A nanobody against a tyrosine on a helix-turn-helix protein

A tyrosine sits on one helix of a DNA-binding helix-turn-helix protein from Clostridium, next to an aspartate and near a second tyrosine and a leucine from another helix. This patch is the site for a nanobody that is mutated round by round, with each variant made from the running best and compared with it. Every structure and every statement about binding here comes from computation, not from measurement.

Target sequence: MSFKELRKRKKLTLEQASDYLGIGFQSLCRYENQGRIPKKAILKKMVYLYDCNAKELGEAILDNLKE

Starting nanobody: QVQLVESGGGLVQAGGSLRLSCAASGRTSKPLLLGWFRQAQGKEREFVATIMVLSERTYYTNSVKGRFTISRDDATNTVYLQMNSLKPEDTAIYYCAANTDPRRPDYDNEKAYDYWGQGTQVTVSS

Predicted starting complex, target first:
Amino acid sequence: MSFKELRKRKKLTLEQASDYLGIGFQSLCRYENQGRIPKKAILKKMVYLYDCNAKELGEAILDNLKE
Amino acid sequence: QVQLVESGGGLVQAGGSLRLSCAASGRTSKPLLLGWFRQAQGKEREFVATIMVLSERTYYTNSVKGRFTISRDDATNTVYLQMNSLKPEDTAIYYCAANTDPRRPDYDNEKAYDYWGQGTQVTVSS
């Protein structure tokens, strides 16, 4: 699971997800497409918004590290 | 199910203040918006204010901007509406509402809200 896949599983657009998370559209793009790792505060909000578990979150972080 | 219980309504003189509270419980559906609507006698229910749970961004209808403040206490799962400089036109039943579906219409549309409280009466005398 990538961060993009977690967002799409919730059927959210980039605009909707960034609005809910309280971050810029460009920041979310960087988390999904450019390997940037969100800080703790954003990761907590992503768990709430994407309804993901520890395994799914860890896979998304690792996916960003390998690309 | 989210359960919503409003309190804090009552009778107040024009220019006065009231603080409405809404306790949200039942965490099986995580709310993304918590807000307030009101319905005056003979009118349709209208948007008053909402807060986005994660970003804490707040939104208000124009007629209450600068007078009403929405806030949330995460520790108590409670949303508040501080109403200052009250006018007789603010007289209405005030409803707490929650949204749990991220694909909602606009935040000021009552159809975006899938859980509602029973309402609390606010009456502002001149």

Residues are numbered sequentially along each chain, not by an antibody scheme. In the starting model, the nanobody's CDR1 lays L32 against target Y20, Y48 and L49, while K30 forms a salt bridge with target D51 and P31 makes a backbone hydrogen bond to Y48. From CDR2, M52 covers target D19 and Y20, L54 meets K45, Y48 and L49, S55 bonds backbone to backbone with Y20, and R57 pairs with D19. From CDR3, P102 rests on target L12 and R103 on K11.

The first round introduces L32S/D101G/P102Q, and the calculation disfavors it. The variant has no reliable docked position. Both L32 in CDR1 and P102 in CDR3 give up nonpolar contact surface for polar groups, a plausible cost, while D101 has no lasting contact to lose. The mutations come together, so none can be blamed alone.

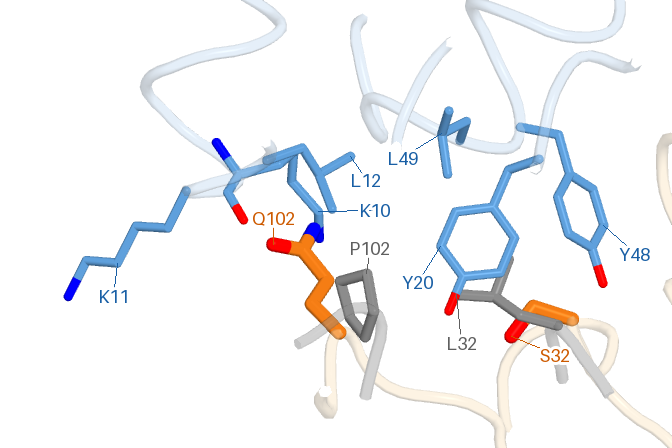
L32S and P102Q near target L12, Y20, Y48 and L49, with old side chains in gray, new ones in orange and the target in blue. Each close-up shows one of several predicted models, with close polar atoms joined by dashes; some don't hold up in repeat predictions, and the text doesn't count them.

With R103A/P105Y, both in CDR3, the modelled interaction gets stronger. R103 holds a positive charge close to that of target K11, whereas alanine only grazes K10, K11 and L12. P105 has no steady partner, but tyrosine lies against target Q16, D19 and Y20 and hydrogen-bonds to D19. Less repulsion, more contact or both may be responsible. The pair enters the running best.

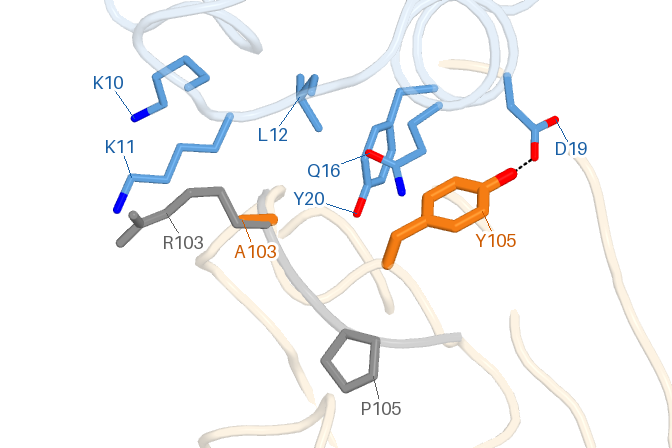
R103A and P105Y beside target K11, Q16, D19 and Y20.

L54V, in CDR2, is predicted to bind more weakly. Leucine reaches target K45, Y48 and L49, but with valine the model cannot place the nanobody with confidence. Valine is shorter and branches next to the backbone, so it probably fills this surface less well despite being hydrophobic. L54 stays.

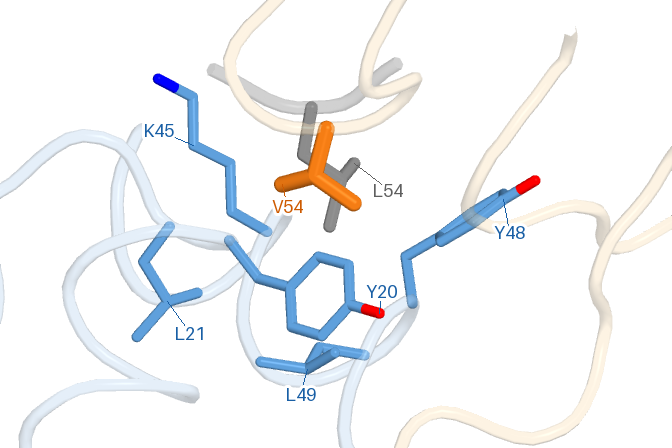
L54V among target Y20, K45, Y48 and L49.

P31M, in CDR1, is disfavored by the calculation. Methionine keeps the backbone hydrogen bond to target Y48, and nanobody S29 adds another. However, K30 loses its packing against Y48, L54 leaves target K45, and P102 loses a backbone hydrogen bond to target Y20. These scattered changes suggest that the rigid proline helps set the loop's shape, and it is retained.

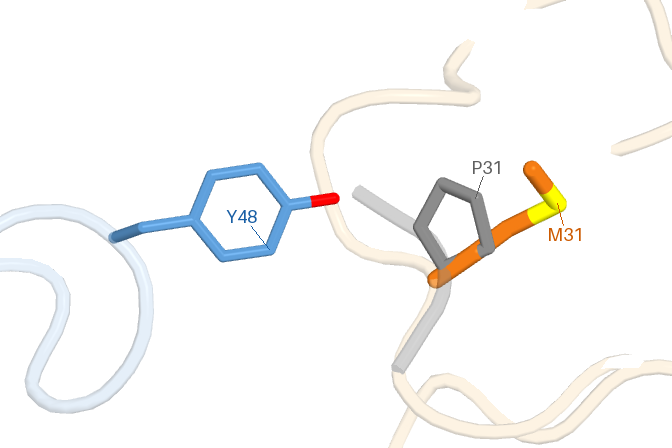
P31M next to target Y48.

The next round, L32F/A103R, leaves predicted binding about the same. Phenylalanine covers target Y20, Y48 and L49 as leucine does. The restored arginine makes a backbone hydrogen bond to target Q16 but again crowds the like charge of K11. Elsewhere, L54 gains contact with target Y20, while L33, M52 and P102 lose contact with Y20, D19 and K10, respectively. Gains and losses may cancel, and the running best is unchanged.

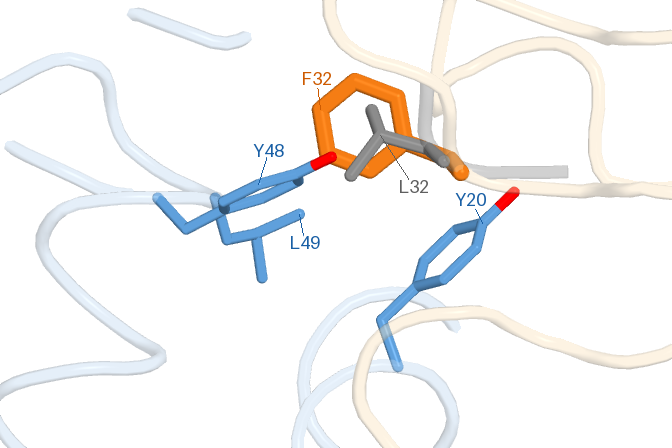
L32F facing target Y20, Y48 and L49.

With L32W, the modelled interaction gets much weaker, and no dependable complex emerges. The space bounded by target Y20, Y48 and L49 accepts leucine or phenylalanine, so the fused rings of tryptophan are probably too bulky for it. The mutation is dropped.

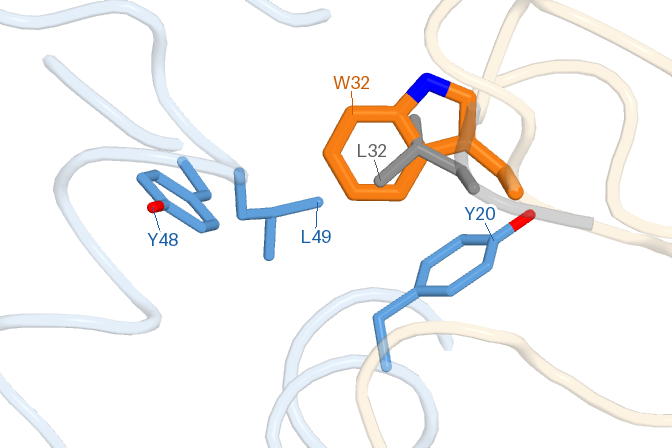
L32W and target Y20, Y48 and L49.

R57K, in CDR2, is favored by the calculation and carried forward. Lysine lies against target D19 and forms a salt bridge with it, just as arginine does. Either positive side chain complements the aspartate, and the contacts do not explain the preference.

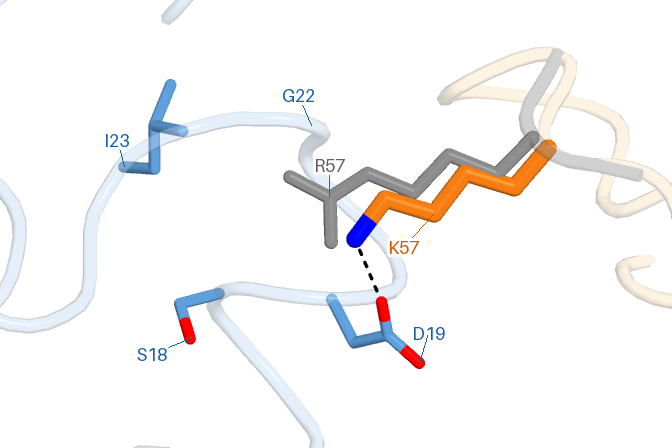
R57K near target S18, D19 and G22.

L54T is predicted to bind far more weakly, with no trustworthy placement on the target. Threonine has roughly the shape of valine but carries a hydroxyl in place of one methyl group. Facing target Y48, L49 and the hydrocarbon stem of K45, it probably suffers from polarity as well as short reach. Leucine again stays.

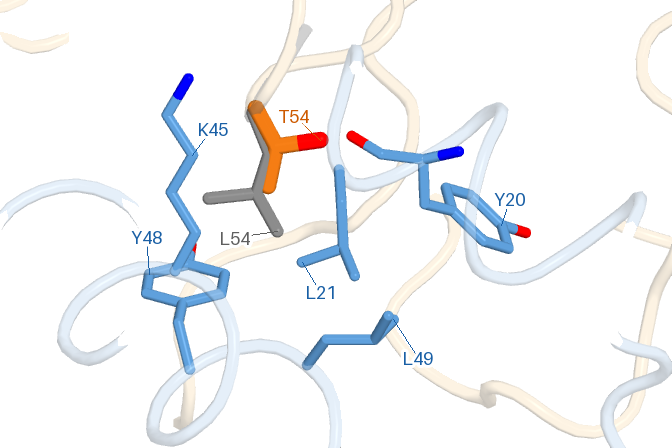
L54T facing target K45, Y48 and L49.

When L32F is made alone, the modelled interaction gets stronger. In the current running best, L32 touches target Y48 and L49, and phenylalanine extends that contact to Y20. A single aromatic ring appears large enough to bridge the two tyrosines without the bulk of tryptophan. The earlier tie may mean that A103R masked this benefit, although position 57 has also changed since then. F32 is adopted.

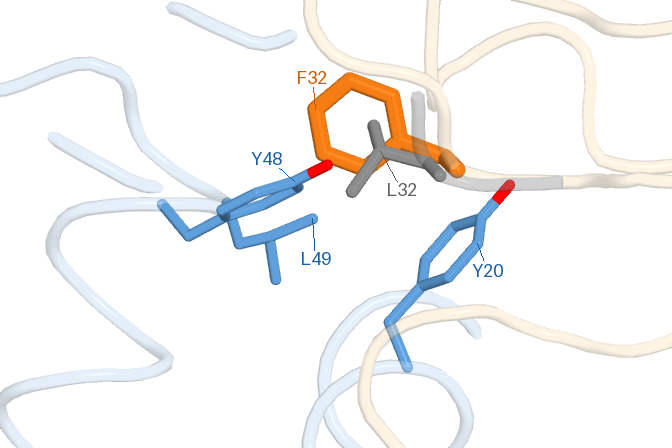
L32F set against target Y20, Y48 and L49.

The calculation strongly disfavors L33I/K57V, which yields no well-defined complex. L33, in CDR1, rests on target Y20, and isoleucine moves its branch closer to the backbone. In CDR2, valine cannot replace the salt bridge from K57 to target D19. Losing that charge pair is an attractive explanation, but the round does not separate the two mutations. Neither is kept.

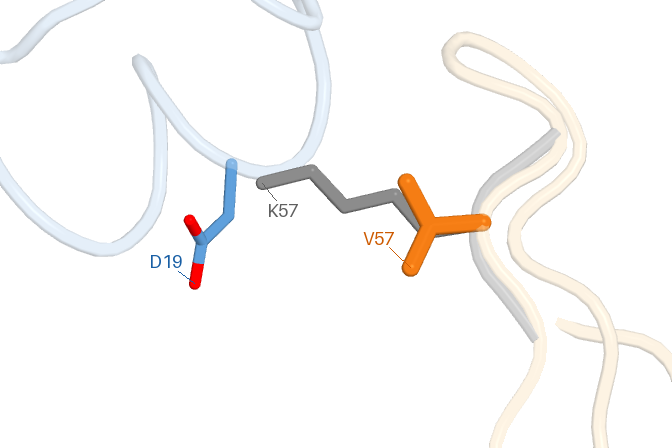
K57V opposite target D19.

L33Y is predicted to bind more tightly. Tyrosine meets target Y20 as leucine does, while M52 loses contact with target D19 and P102 with K10. A broad ring may fit against Y20 better than an aliphatic chain, though the contacts alone do not account for the gain. Y33 joins the running best.

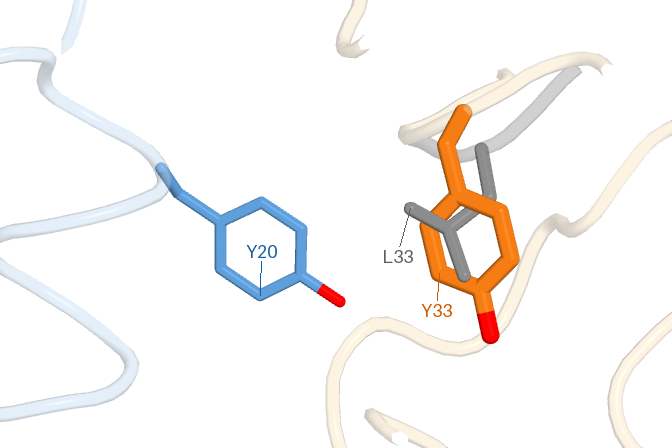
L33Y beside target Y20.

With Y33R/E56G, the modelled interaction gets weaker. Arginine only brushes target Y20, although M52 recovers its contact with target D19. Position 56, in CDR2, has no lasting partner as either glutamate or glycine. The loss of ring packing would fit the previous round, but glycine may also loosen the loop. Both mutations are discarded.

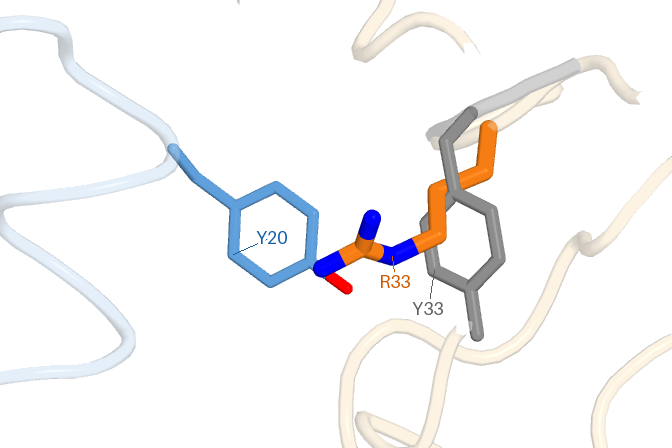
Y33R next to target Y20.

R104K, in CDR3, makes no appreciable difference to the calculation. Arginine and lysine each just skim target Y20, so the exchange preserves charge at a position that is hardly engaged. The running best keeps R104.

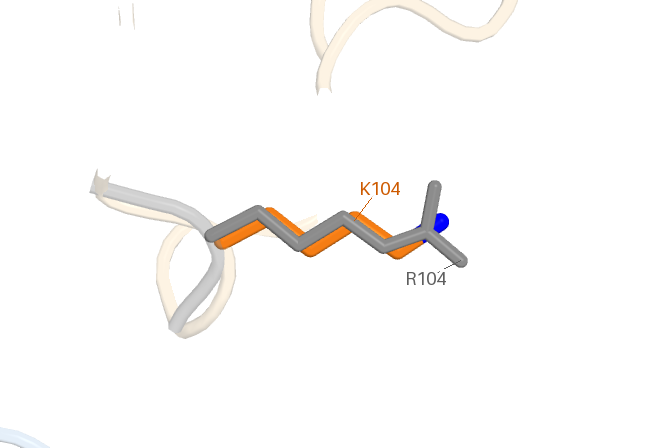
R104K, with no target residue close enough to be drawn.

T28S/Y59N/D108Y, spread across all three CDRs, is favored by the calculation. Positions 28 and 108 have no steady contact before or after. Y59N removes a hydrogen bond to target D19, while M52 regains its packing against that aspartate. The hydrogen bond is therefore dispensable in this combination, but the contacts offer no clear cause for the improvement. All three mutations go forward, with no individual credit.

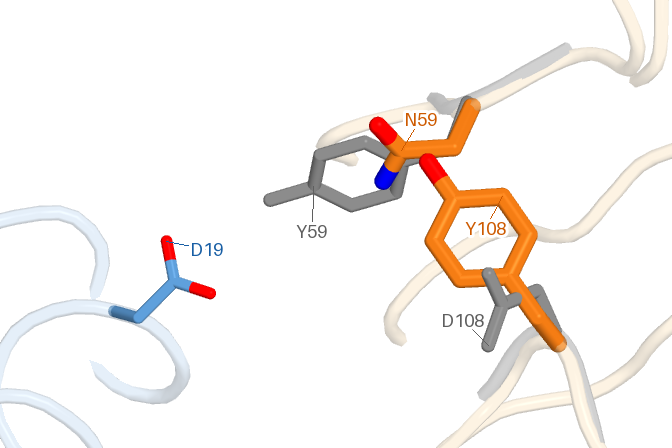
Y59N and D108Y, shown with target D19.

For S55Y, in CDR2, predicted binding becomes much weaker. Serine hydrogen-bonds to the backbone of target D19, and its own backbone bonds to that of Y20. Tyrosine loses both bonds and rests against target G22 instead. The ring probably keeps the two main chains from approaching closely, and S55 is retained.

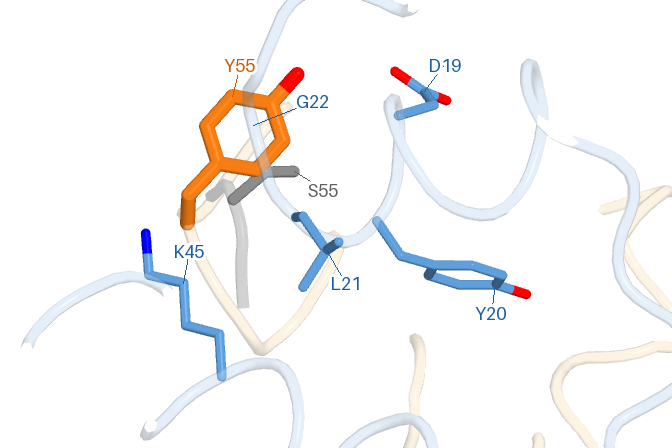
S55Y near target D19, Y20 and G22.

V53T/L54V, also in CDR2, is disfavored by the calculation. Position 53 makes only glancing contact with target Y48 in either form. Valine at 54 still touches target K45 and Y48 and picks up Y20, but it no longer reaches L49. This agrees with the earlier result for L54V alone, although V53T may contribute. The running best stands.

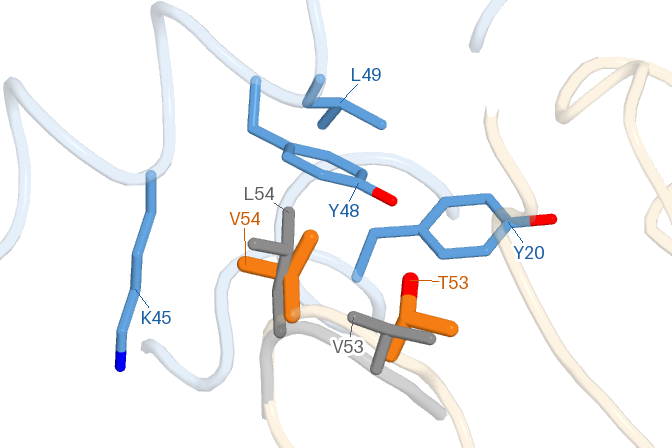
V53T and L54V with target Y20, K45, Y48 and L49.

The overall best design carries T28S/L32F/L33Y/R57K/Y59N/R103A/P105Y/D108Y. It is predicted to bind far more tightly than the starting nanobody, and its interface is modelled with confidence.

Final nanobody: QVQLVESGGGLVQAGGSLRLSCAASGRSSKPFYLGWFRQAQGKEREFVATIMVLSEKTNYTNSVKGRFTISRDDATNTVYLQMNSLKPEDTAIYYCAANTDPARYDYYNEKAYDYWGQGTQVTVSS

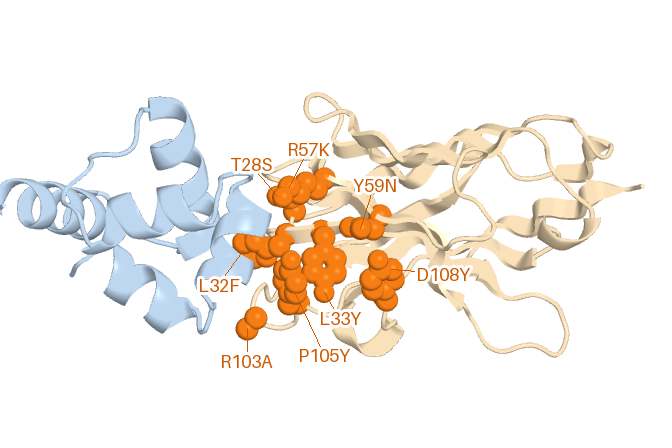
The final complex, with the target in pale blue, the nanobody in pale orange and side chains that differ from the start as orange spheres.

The predictions favor a binder that surrounds target Y20 and covers neighboring Y48 and L49 with well-fitted hydrophobic side chains. On the nanobody, this means phenylalanine at 32, tyrosine at 33 and leucine at 54, supported by M52 and P102. Fit appears to matter as much as hydrophobicity: tryptophan at 32 and the shorter valine or threonine at 54 are best avoided. The calculation also prefers proline to methionine at 31, and a small serine to a bulky ring at 55, where the main chains meet.

Around this core, the favored models answer the target's acidic residues with lysines, K30 for D51 and K57 for D19, and Y105 adds both packing and a hydrogen bond at D19. Near target K11 they carry a small, neutral residue at 103. Avoiding a positive charge there is a reasonable inference, though that change is never tested alone.